The target is the bacterial cell shape determination protein CcmA: MFKKQEADNFKEAETIIGPSVKVEGDFVGQGNIIVDGVIKGSVTTNGNLRVGEQAKITAAVTAANALISGEIHGNVTIKGDLELTENAKIFGDVETKSICVARGAILNGKCAMTNDEIKNNKKQPLEKTEPEIRL

The starting antibody Fv, numbered sequentially along each chain, is: VH: EVQLVESGGGLVQPGGSLKLSCAASGFDLSKFWMNWVRQAPGKGLEWVARILRKASGYDTYYADSVKDRFTISRDDSKNTAYLQMNNLKTEDTAVYYCARLPVQGGLAIDYWGQGTLVTVSS VL: QTVVTQEPSLTVSPGGTVTLTCGSSTGAVDPYYFPNWVQQKPGQAPRGLIGSTDNRLSGTPARFSGSLLGGKAALTLSGVQPEDEAEYYCLLLSLSSAVFGGGTKLTVL

Structure prediction before any mutation:
């Protein structure tokens, strides 16, 4: 599932934040986003997200599907499939439909996975850990 | 307990001004985008304005119907958002709500205040 | 100027199932918007139910679910209760804008 077809989903990104770019702010994209630089704030899209090996995101992240190779300090909400490659580091809570974690990836936080029949309505909002954003 | 409390509504003549306040409690306002939404008597909801948080330079956005007359602002040290309304018109008569928008999990307005009534009448 | 369209009224029996829809004059709501659903009972402030298409907000009963249906946002109530009689607004959010639909008055008979 995360093989050739997932790579093809990132062919035509609408937004690319390059490796030398450092931004502070709330980023709301329309469509696919590639982040290779540094973001502090938030990243939100209804499309797919790719986070490169050199990227550092100190932010809440929301996307449809994601391929993470870099470092994230914040909560990650993915509606579909999340893949962590061997150099990925996530310090925060993850909510996703499915996850694939390569050998060597770091996930330091709670990971909750949902399916279509046990959606977010089975969670108790009052018992949910509030997302932590390191800003 | 998350709460939003609007105040500053009242009766004003056309051409007049009012400043509304939205006092937040139970959470840190500085981490959220804030919105004003209004509802004319017997009518539906209408979005009025948004202010982003400090990380986005407090960027502001307005509905066309209020642009250049209304100014949204915030004072994070007071945990309060504001709506300055100038050159008021009778069609601005409505209950004004403030509403919170978290920057995680996608865009969602998750909490609303109880509203404050603004009446613009001769 | 974007117009958000909802059914003006719907009627459902207690225990029944009803789906409310929300369309945009500019075409499909995804990927351009984050649809929200807001409930308002007579004489009360609005209450957020669903954010970002399908995420139940705090305190939203399990009988409410959000989805996309043919490029429109949809709110489905399964096992409708009498207290669900209310007006339901669709809200299409983006970074710089928000547009409410006209609201659907749901009657439970």
């Amino acid at each position: 599932m995360f093989k050739k077809q997932e790579a093809d989903n990132f062919k035509e990104a609408e937004t690319i934040i390059g490796p030398s770019v450092k931004v502070e702010g709330d980023f709301v994209g329309q469509g696919n986003i590639i982040v290779d630089g540094v973001i502090k704030g938030s990243v939100t899209t209804n499309g797919n997200l790719r986070v490169g090996e050199q990227a550092k995101i100190t932010a809440a992240v929301t996307a449809a599907n994601a391929l993470i190779s870099g470092e994230i300090h914040g909560n990650v909400t993915i509606k579909g499939d999340l893949e962590l490659t061997e150099n990925a580091k996530i310090f925060g809570d993850v909510e996703t439909k499915s996850i694939c974690v390569a050998r060597g990836a770091i996930l330091n936080g709670k990971c909750a996975m949902t399916n279509d029949e046990i959606k977010n309505n089975k969670k108790q909002p009052l018992e949910k850990t509030e997302p932590e954003i390191r800003l | 307990e998350v709460q939003l409390v609007e105040s500053g509504g009242g009766l004003v003549q056309p051409g007049g001004s009012l400043k509304l306040s939205c006092a937040a409690s139970g959470f840190d306002l500085s981490k959220f985008w804030m919105n004003w939404v209004r509802q004319a008597p017997g009518k539906g909801l209408e979005w009025v304005a948004r202010i982003l948080r400090k990380a986005s330079g407090y960027d502001t956005y307005y509905a066309d119907s209020v642009k250049d007359r209304f100014t949204i602002s915030r004072d994070d040290s007071k945990n309060t958002a504001y709506l300055q309304m100038n050159n008021l018109k009778t069609e601005d008569t409505a209950v004004y709500y403030c509403a919170r928008l978290p920057v995680q999990g996608g865009l969602a307005i998750d909490y609303w205040g109880q509203g404050t009534l603004v009446t613009v009448s001769s | 100027q974007t117009v958000v369209t909802q059914e003006p009224s719907l009627t459902v029996s207690p225990g029944g199932t009803v789906t409310l829809t929300c369309g945009s004059s500019t075409g499909a709501v995804d990927p351009y918007y984050f649809p929200n659903w807001v409930q308002q009972k007579p004489g009360q402030a609005p209450r957020g139910l669903i954010g970002s298409t399908d995420n139940r907000l705090s305190g939203t009963p399990a009988r409410f679910s959000g989805s996309l249906l043919g490029g429109k946002a949809a709110l489905t109530l399964s096992g409708v209760q009498p207290e669900d009689e209310a007006e339901y607004y669709c809200l299409l959010l983006s970074l710089s804008s928000a547009v409410f639909g006209g609201g659907t008055k749901l009657t439970v008979l």

Every structure and outcome here is computed, so the rankings reflect predictions rather than measured affinities.

The first variant pairs heavy-chain p.Gly105Tyr with light-chain p.Leu95Val. In the starting design, our initial baseline, the glycine's backbone hydrogen-bonds to target Thr62 and the leucine rests against target Val28. Predicted affinity is far lower, and neither edit is kept. No reliable binding pose emerges. Tyrosine may crowd a close backbone approach, or valine may fall short of Val28, but the effects cannot be separated.

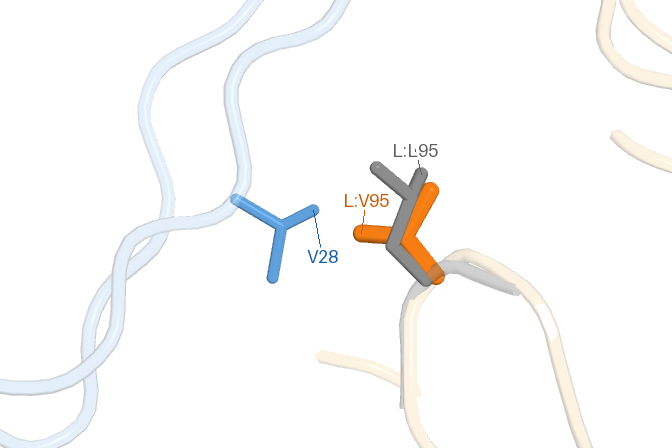
Light-chain p.Leu95Val is overlaid on the baseline pose beside target Val28, with the old side chain gray, the new one orange and the target blue. The close-ups each come from a single predicted structure, whose polar contacts are dashed; only those that persist from model to model count as bonds in the text.

Next comes heavy-chain p.Ala55Val in CDR-H2, where alanine makes a backbone-to-backbone hydrogen bond with target Gly25. This variant scores far above the start and becomes the baseline. Valine nestles against target Glu24, Gly25, Lys40 and Gly41. Since glycines have no side chain, they probably leave a shallow hollow that branched valine fills better than alanine's methyl group. Heavy-chain Gln104 also gains contact with target Asn75.

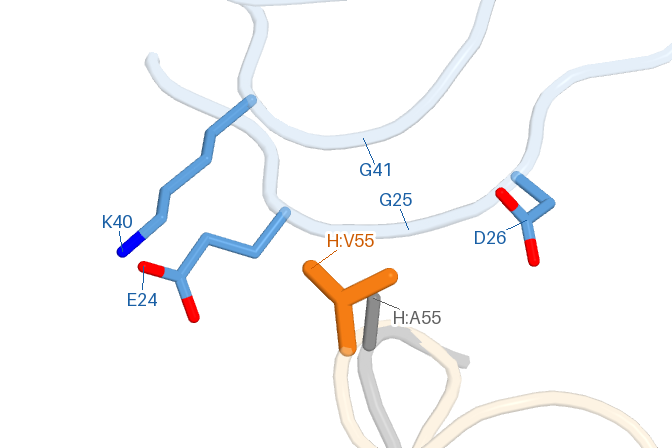
Heavy-chain p.Ala55Val is shown with target Glu24, Gly25, Asp26, Lys40 and Gly41.

Heavy-chain p.Val103Trp enlarges a CDR-H3 residue that lies against target Ser42. The edit is predicted to be very harmful and is dropped. The antibody cannot be placed with confidence, which suggests that the space beside this target strand accommodates valine but not a bulky indole ring.

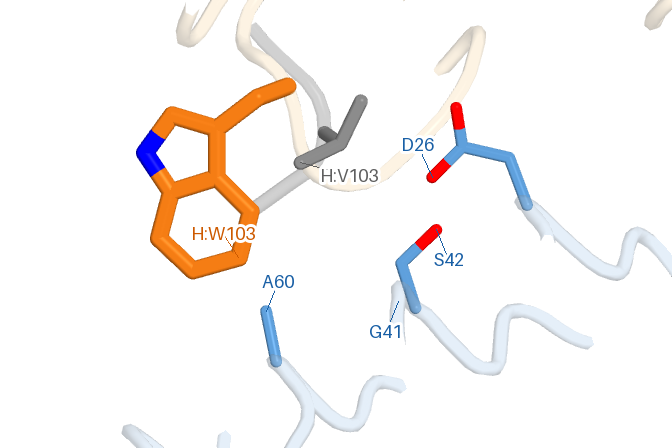
Heavy-chain p.Val103Trp is overlaid on the baseline pose near target Asp26, Gly41, Ser42 and Ala60.

The fourth variant combines heavy-chain p.Trp33Tyr/p.Pro102Val with light-chain p.Tyr32Lys. The CDR-H1 tryptophan hydrogen-bonds to target Asp26 and covers both Asp26 and Val28. The proline has no consistent target contact, and the light-chain tyrosine only grazes target Gln30. By the score, the combination is far inferior, so the baseline stands. There is no dependable pose to inspect. Losing tryptophan's broad ring is a plausible cause, although either other edit could contribute.

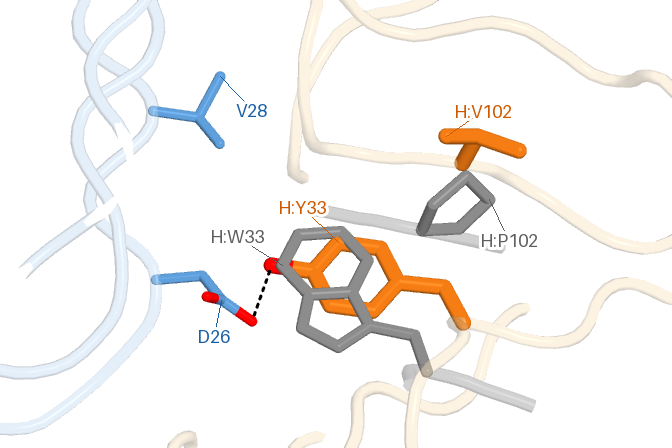
Heavy-chain p.Trp33Tyr/p.Pro102Val is shown with target Asp26 and Val28.

Heavy-chain p.Gly105Ser comes with light-chain p.Phe34Tyr/p.Ser52Asp. The glycine's backbone bonds to target Thr62, the CDR-L1 phenylalanine lies across target Val28, Thr44, Thr45 and Asn46, and the CDR-L2 serine's backbone bonds to target Lys79. The variant scores below the baseline and is set aside.

In a shifted pose, heavy-chain Ser105 only brushes Thr62. Light-chain Tyr34 bonds to the Asn46 backbone but leaves Thr44 and Thr45, while light-chain Asp52 adds a hydrogen bond to Asn46 and a salt bridge to Lys79. Heavy-chain Gln104 exchanges its contacts with target Asn75 and Thr77 for a backbone bond to Thr62. Polar groups must shed water to pair up, so the new bonds may not repay the lost packing.

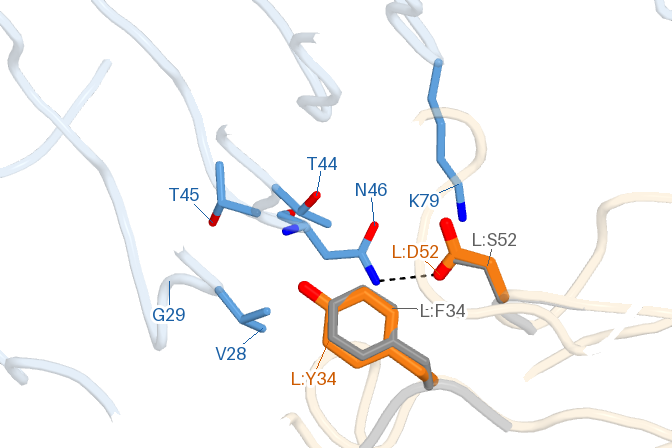
Light-chain p.Phe34Tyr/p.Ser52Asp is shown near target Val28, Thr44, Thr45, Asn46 and Lys79, with the earlier binder overlaid on the new pose.

The sixth variant joins heavy-chain p.Gln104Glu to light-chain p.Tyr33Asn. The glutamine touches target Ala60 and Asn75 and hydrogen-bonds to Thr77, while the tyrosine's backbone bonds to target Asn46. Predicted affinity is higher, and both edits enter the baseline. Yet the glutamate retains only the Ala60 contact, and the asparagine has no lasting partner, so their own contacts do not explain the gain. It may come from a shift in pose that settles light-chain Pro31 against target Asn46, and light-chain Tyr32 against target Asn46 and Gly47.

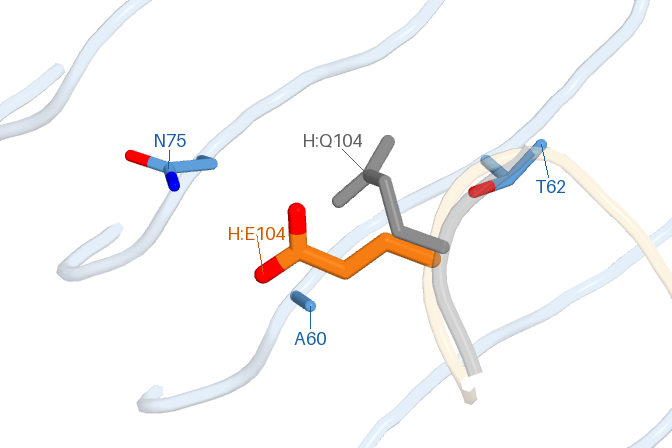
Heavy-chain p.Gln104Glu is shown near target Ala60, Thr62 and Asn75, with the earlier binder overlaid on the new pose.

Heavy-chain p.Val55Ser alters the residue seated against target Glu24, Gly25, Lys40 and Gly41. It scores far below the baseline, and valine stays. No trustworthy pose results. Serine is smaller and more polar, and since alanine also trails valine, this patch appears to reward some nonpolar bulk.

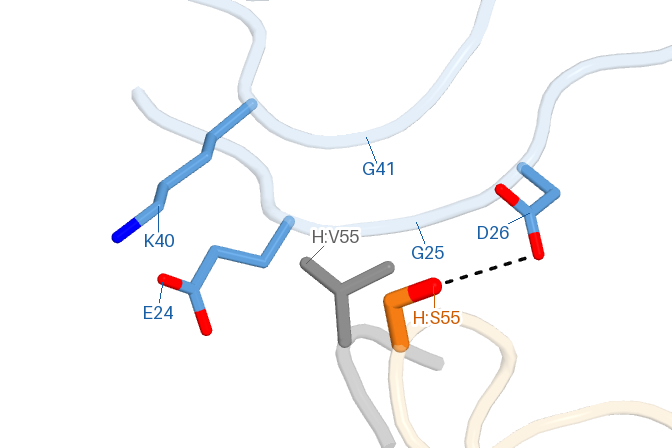
Heavy-chain p.Val55Ser is shown with target Glu24, Gly25, Asp26, Lys40 and Gly41.

Light-chain p.Ser58Leu changes a CDR-L2 residue with no persistent target contact. The edit is predicted to be harmless but brings no clear benefit, so it is not carried forward. The pose moves, and leucine meets target Gln124 and Pro125. These lie in a loop near the target's end, which may be too mobile to reward extra packing.

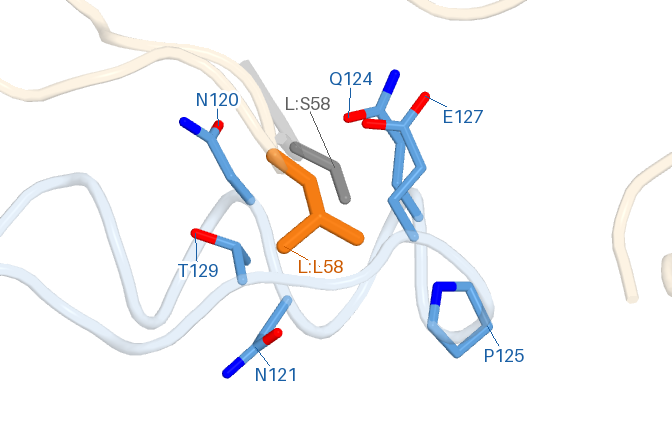
Light-chain p.Ser58Leu is shown near target Asn121, Gln124 and Pro125, with the earlier binder overlaid on the new pose.

The ninth variant carries heavy-chain p.Gly57Ser and light-chain p.Asn55Ser/p.Leu95Arg. The glycine has no regular target partner, the asparagine skims target Lys79 and Lys119, and the CDR-L3 leucine leans on target Val28. Superior by the score, this variant becomes the baseline with all three edits.

The new serines make little or no contact, whereas arginine keeps the Val28 packing and hydrogen-bonds to the backbone of target Asp26. As the pose adjusts, heavy-chain Arg53 gains packing against Asp26 and heavy-chain Trp33 leaves Val28. Arginine's hydrocarbon stem and polar tip suit a nonpolar side chain next to an exposed backbone carbonyl, making p.Leu95Arg a plausible contributor, though no variant isolates it.

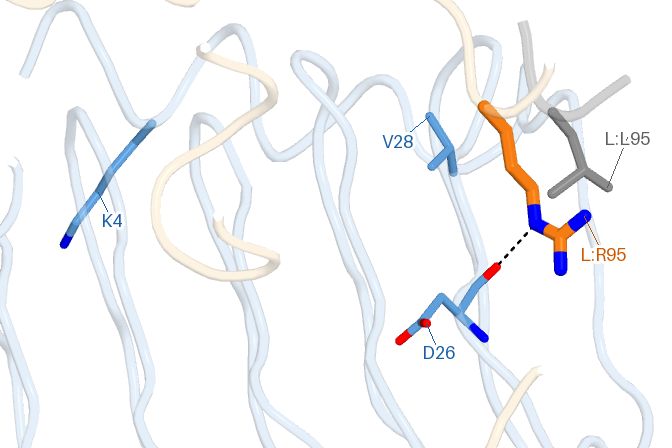
Light-chain p.Leu95Arg is shown with target Lys4, Asp26 and Val28.

Heavy-chain p.Val55Ser now appears alongside light-chain p.Tyr32Lys/p.Arg95Tyr. The valine occupies the patch around target Gly25 and Gly41, the tyrosine by now spans target Gln30, Gly31, Asn46 and Gly47, and the arginine engages target Asp26 and Val28. Together the edits are predicted to be very harmful, and none is retained. The pose is too uncertain to read. Because p.Val55Ser scores poorly alone, this result says little about its companions.

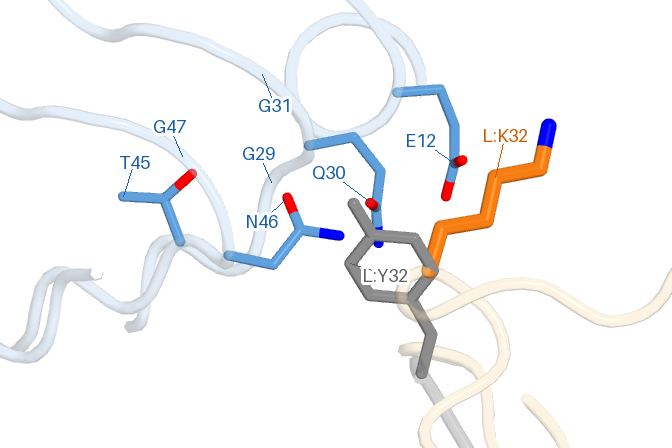
Light-chain p.Tyr32Lys is shown with target Gln30, Gly31, Asn46 and Gly47.

Heavy-chain p.Arg53Tyr replaces a CDR-H2 arginine that lies against target Asp26, forms a salt bridge with it and hydrogen-bonds to the backbone of target Gly41. Predicted affinity is much lower, so arginine remains. No convincing pose is found. A neutral, rigid ring probably cannot stand in for a flexible, positively charged side chain that links neighbouring parts of the target.

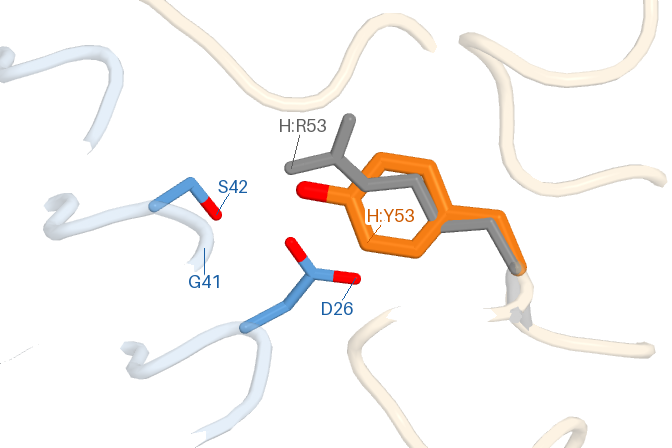
Heavy-chain p.Arg53Tyr is overlaid on the baseline pose near target Asp26, Gly41 and Ser42.

The twelfth variant pairs heavy-chain p.Glu104Ile with light-chain p.Phe34Ile. The glutamate touches target Ala60, and the phenylalanine covers target Val28, Thr44, Thr45 and Asn46. The pair is far inferior by the score and is discarded. In an altered pose, heavy-chain Ile104 keeps Ala60 and reaches target Glu130, but light-chain Ile34 makes only glancing contacts. Heavy-chain Arg53 loses target Gly41, and light-chain Tyr32 loses Asn46. Although contacts form elsewhere, the missing aromatic surface seems the likelier cause.

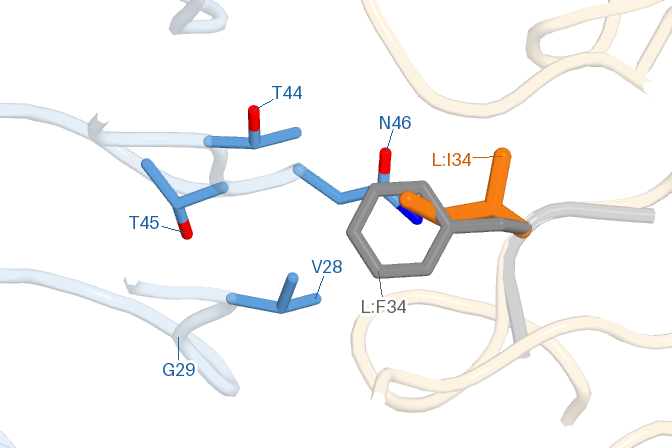
Light-chain p.Phe34Ile is shown with target Val28, Gly29, Thr44, Thr45 and Asn46.

Light-chain p.Tyr32Lys is then made alone, replacing the ring that lies over target Gln30, Gly31, Asn46 and Gly47. It scores far below the baseline, which keeps its tyrosine. The complex has no well-defined pose. A flat ring can rest on the exposed backbone of glycine-containing loops, and a slender, charged lysine is presumably a poor substitute.

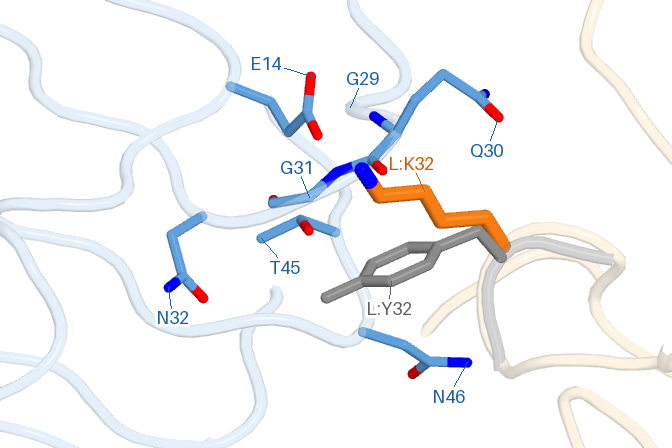
Light-chain p.Tyr32Lys is overlaid on the baseline pose near target Gln30, Gly31, Asn32 and Asn46.

Light-chain p.Tyr32Val/p.Leu57Asp changes that same loop-covering tyrosine and a CDR-L2 leucine with no stable target contact. Predicted affinity is far lower, and the baseline is unchanged. The pose shifts, valine reaches only target Gln30, and aspartate finds no steady partner. Nonpolar character alone seems insufficient without the ring's breadth, although an indirect cost from the aspartate cannot be excluded.

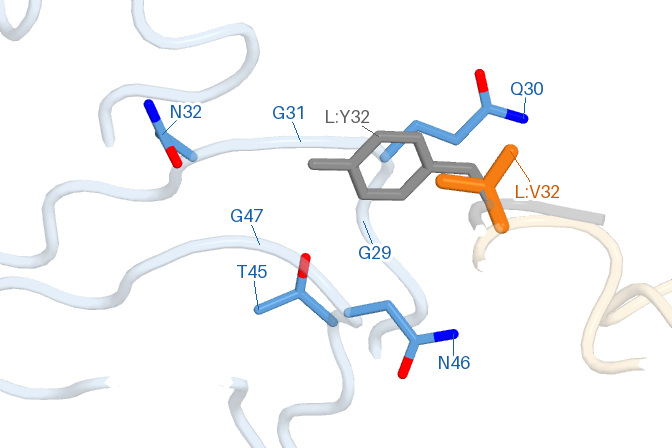
Light-chain p.Tyr32Val is shown with target Gln30, Gly31, Asn46 and Gly47.

Another variant makes heavy-chain p.Ser56Lys/p.Gly105Asn/p.Asp110Lys. The serine hydrogen-bonds to the side chain and backbone of target Asp26, the glycine's backbone bonds to target Thr62, and the aspartate just reaches target Lys123. The set is predicted to be very harmful and is not adopted. Without a reliable pose, the cause remains open. Lysine may be too long to reproduce serine's close bonds, despite its attraction to Asp26, and asparagine may crowd Thr62.

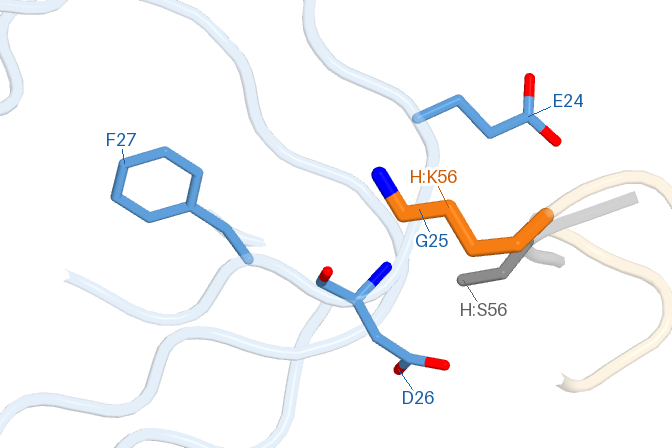
Heavy-chain p.Ser56Lys is overlaid on the baseline pose near target Glu24, Gly25, Asp26 and Phe27.

The best design overall is the ninth variant, carrying heavy-chain p.Ala55Val/p.Gly57Ser/p.Gln104Glu and light-chain p.Tyr33Asn/p.Asn55Ser/p.Leu95Arg. It scores far above the start, and its interface is predicted with confidence.

Its sequence is: VH: EVQLVESGGGLVQPGGSLKLSCAASGFDLSKFWMNWVRQAPGKGLEWVARILRKVSSYDTYYADSVKDRFTISRDDSKNTAYLQMNNLKTEDTAVYYCARLPVEGGLAIDYWGQGTLVTVSS VL: QTVVTQEPSLTVSPGGTVTLTCGSSTGAVDPYNFPNWVQQKPGQAPRGLIGSTDSRLSGTPARFSGSLLGGKAALTLSGVQPEDEAEYYCLLLSRSSAVFGGGTKLTVL

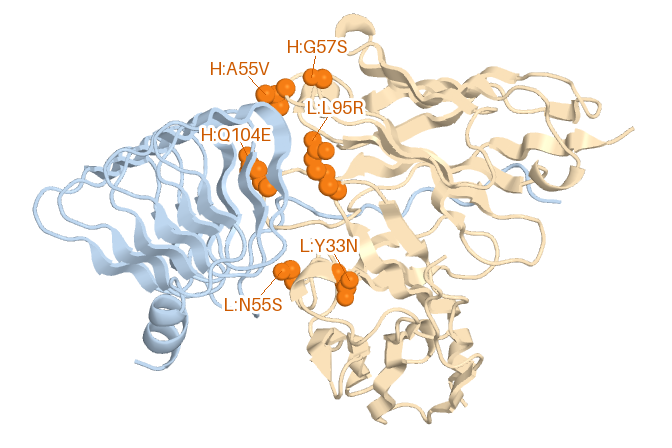
The whole final complex is shown with the target pale blue, the binder pale orange and the side chains that differ from the start as orange spheres.

The predictions favor a binder that surrounds target Asp26 with polar partners and covers the nearby glycines with well-fitted side chains. Single edits give the firmest evidence. On the heavy chain, they support positively charged Arg53 beside target Asp26, compact nonpolar Val55 over target Gly25 and Gly41, and modestly sized Val103 against target Ser42. On the light chain, they support aromatic Tyr32 across the loops bearing target Gly31 and Gly47.

Combined edits suggest, less firmly, keeping heavy-chain Trp33 and Ser56 as hydrogen-bond partners for target Asp26, and tiny heavy-chain Gly105 beside target Thr62. They likewise favor the ring of light-chain Phe34 over target Val28 and Thr44 to Asn46, and the long reach of light-chain Arg95 toward target Asp26 and Val28.

The predictions argue against shrinking heavy-chain Val55, putting a large ring at heavy-chain position 103, trading heavy-chain Arg53 for a neutral ring, or removing the rings at light-chain positions 32 and 34. Extra packing near target Gln124 brings no evident predicted gain, and added polar bonds appear to be a poor exchange for a close fit at the centre of the site.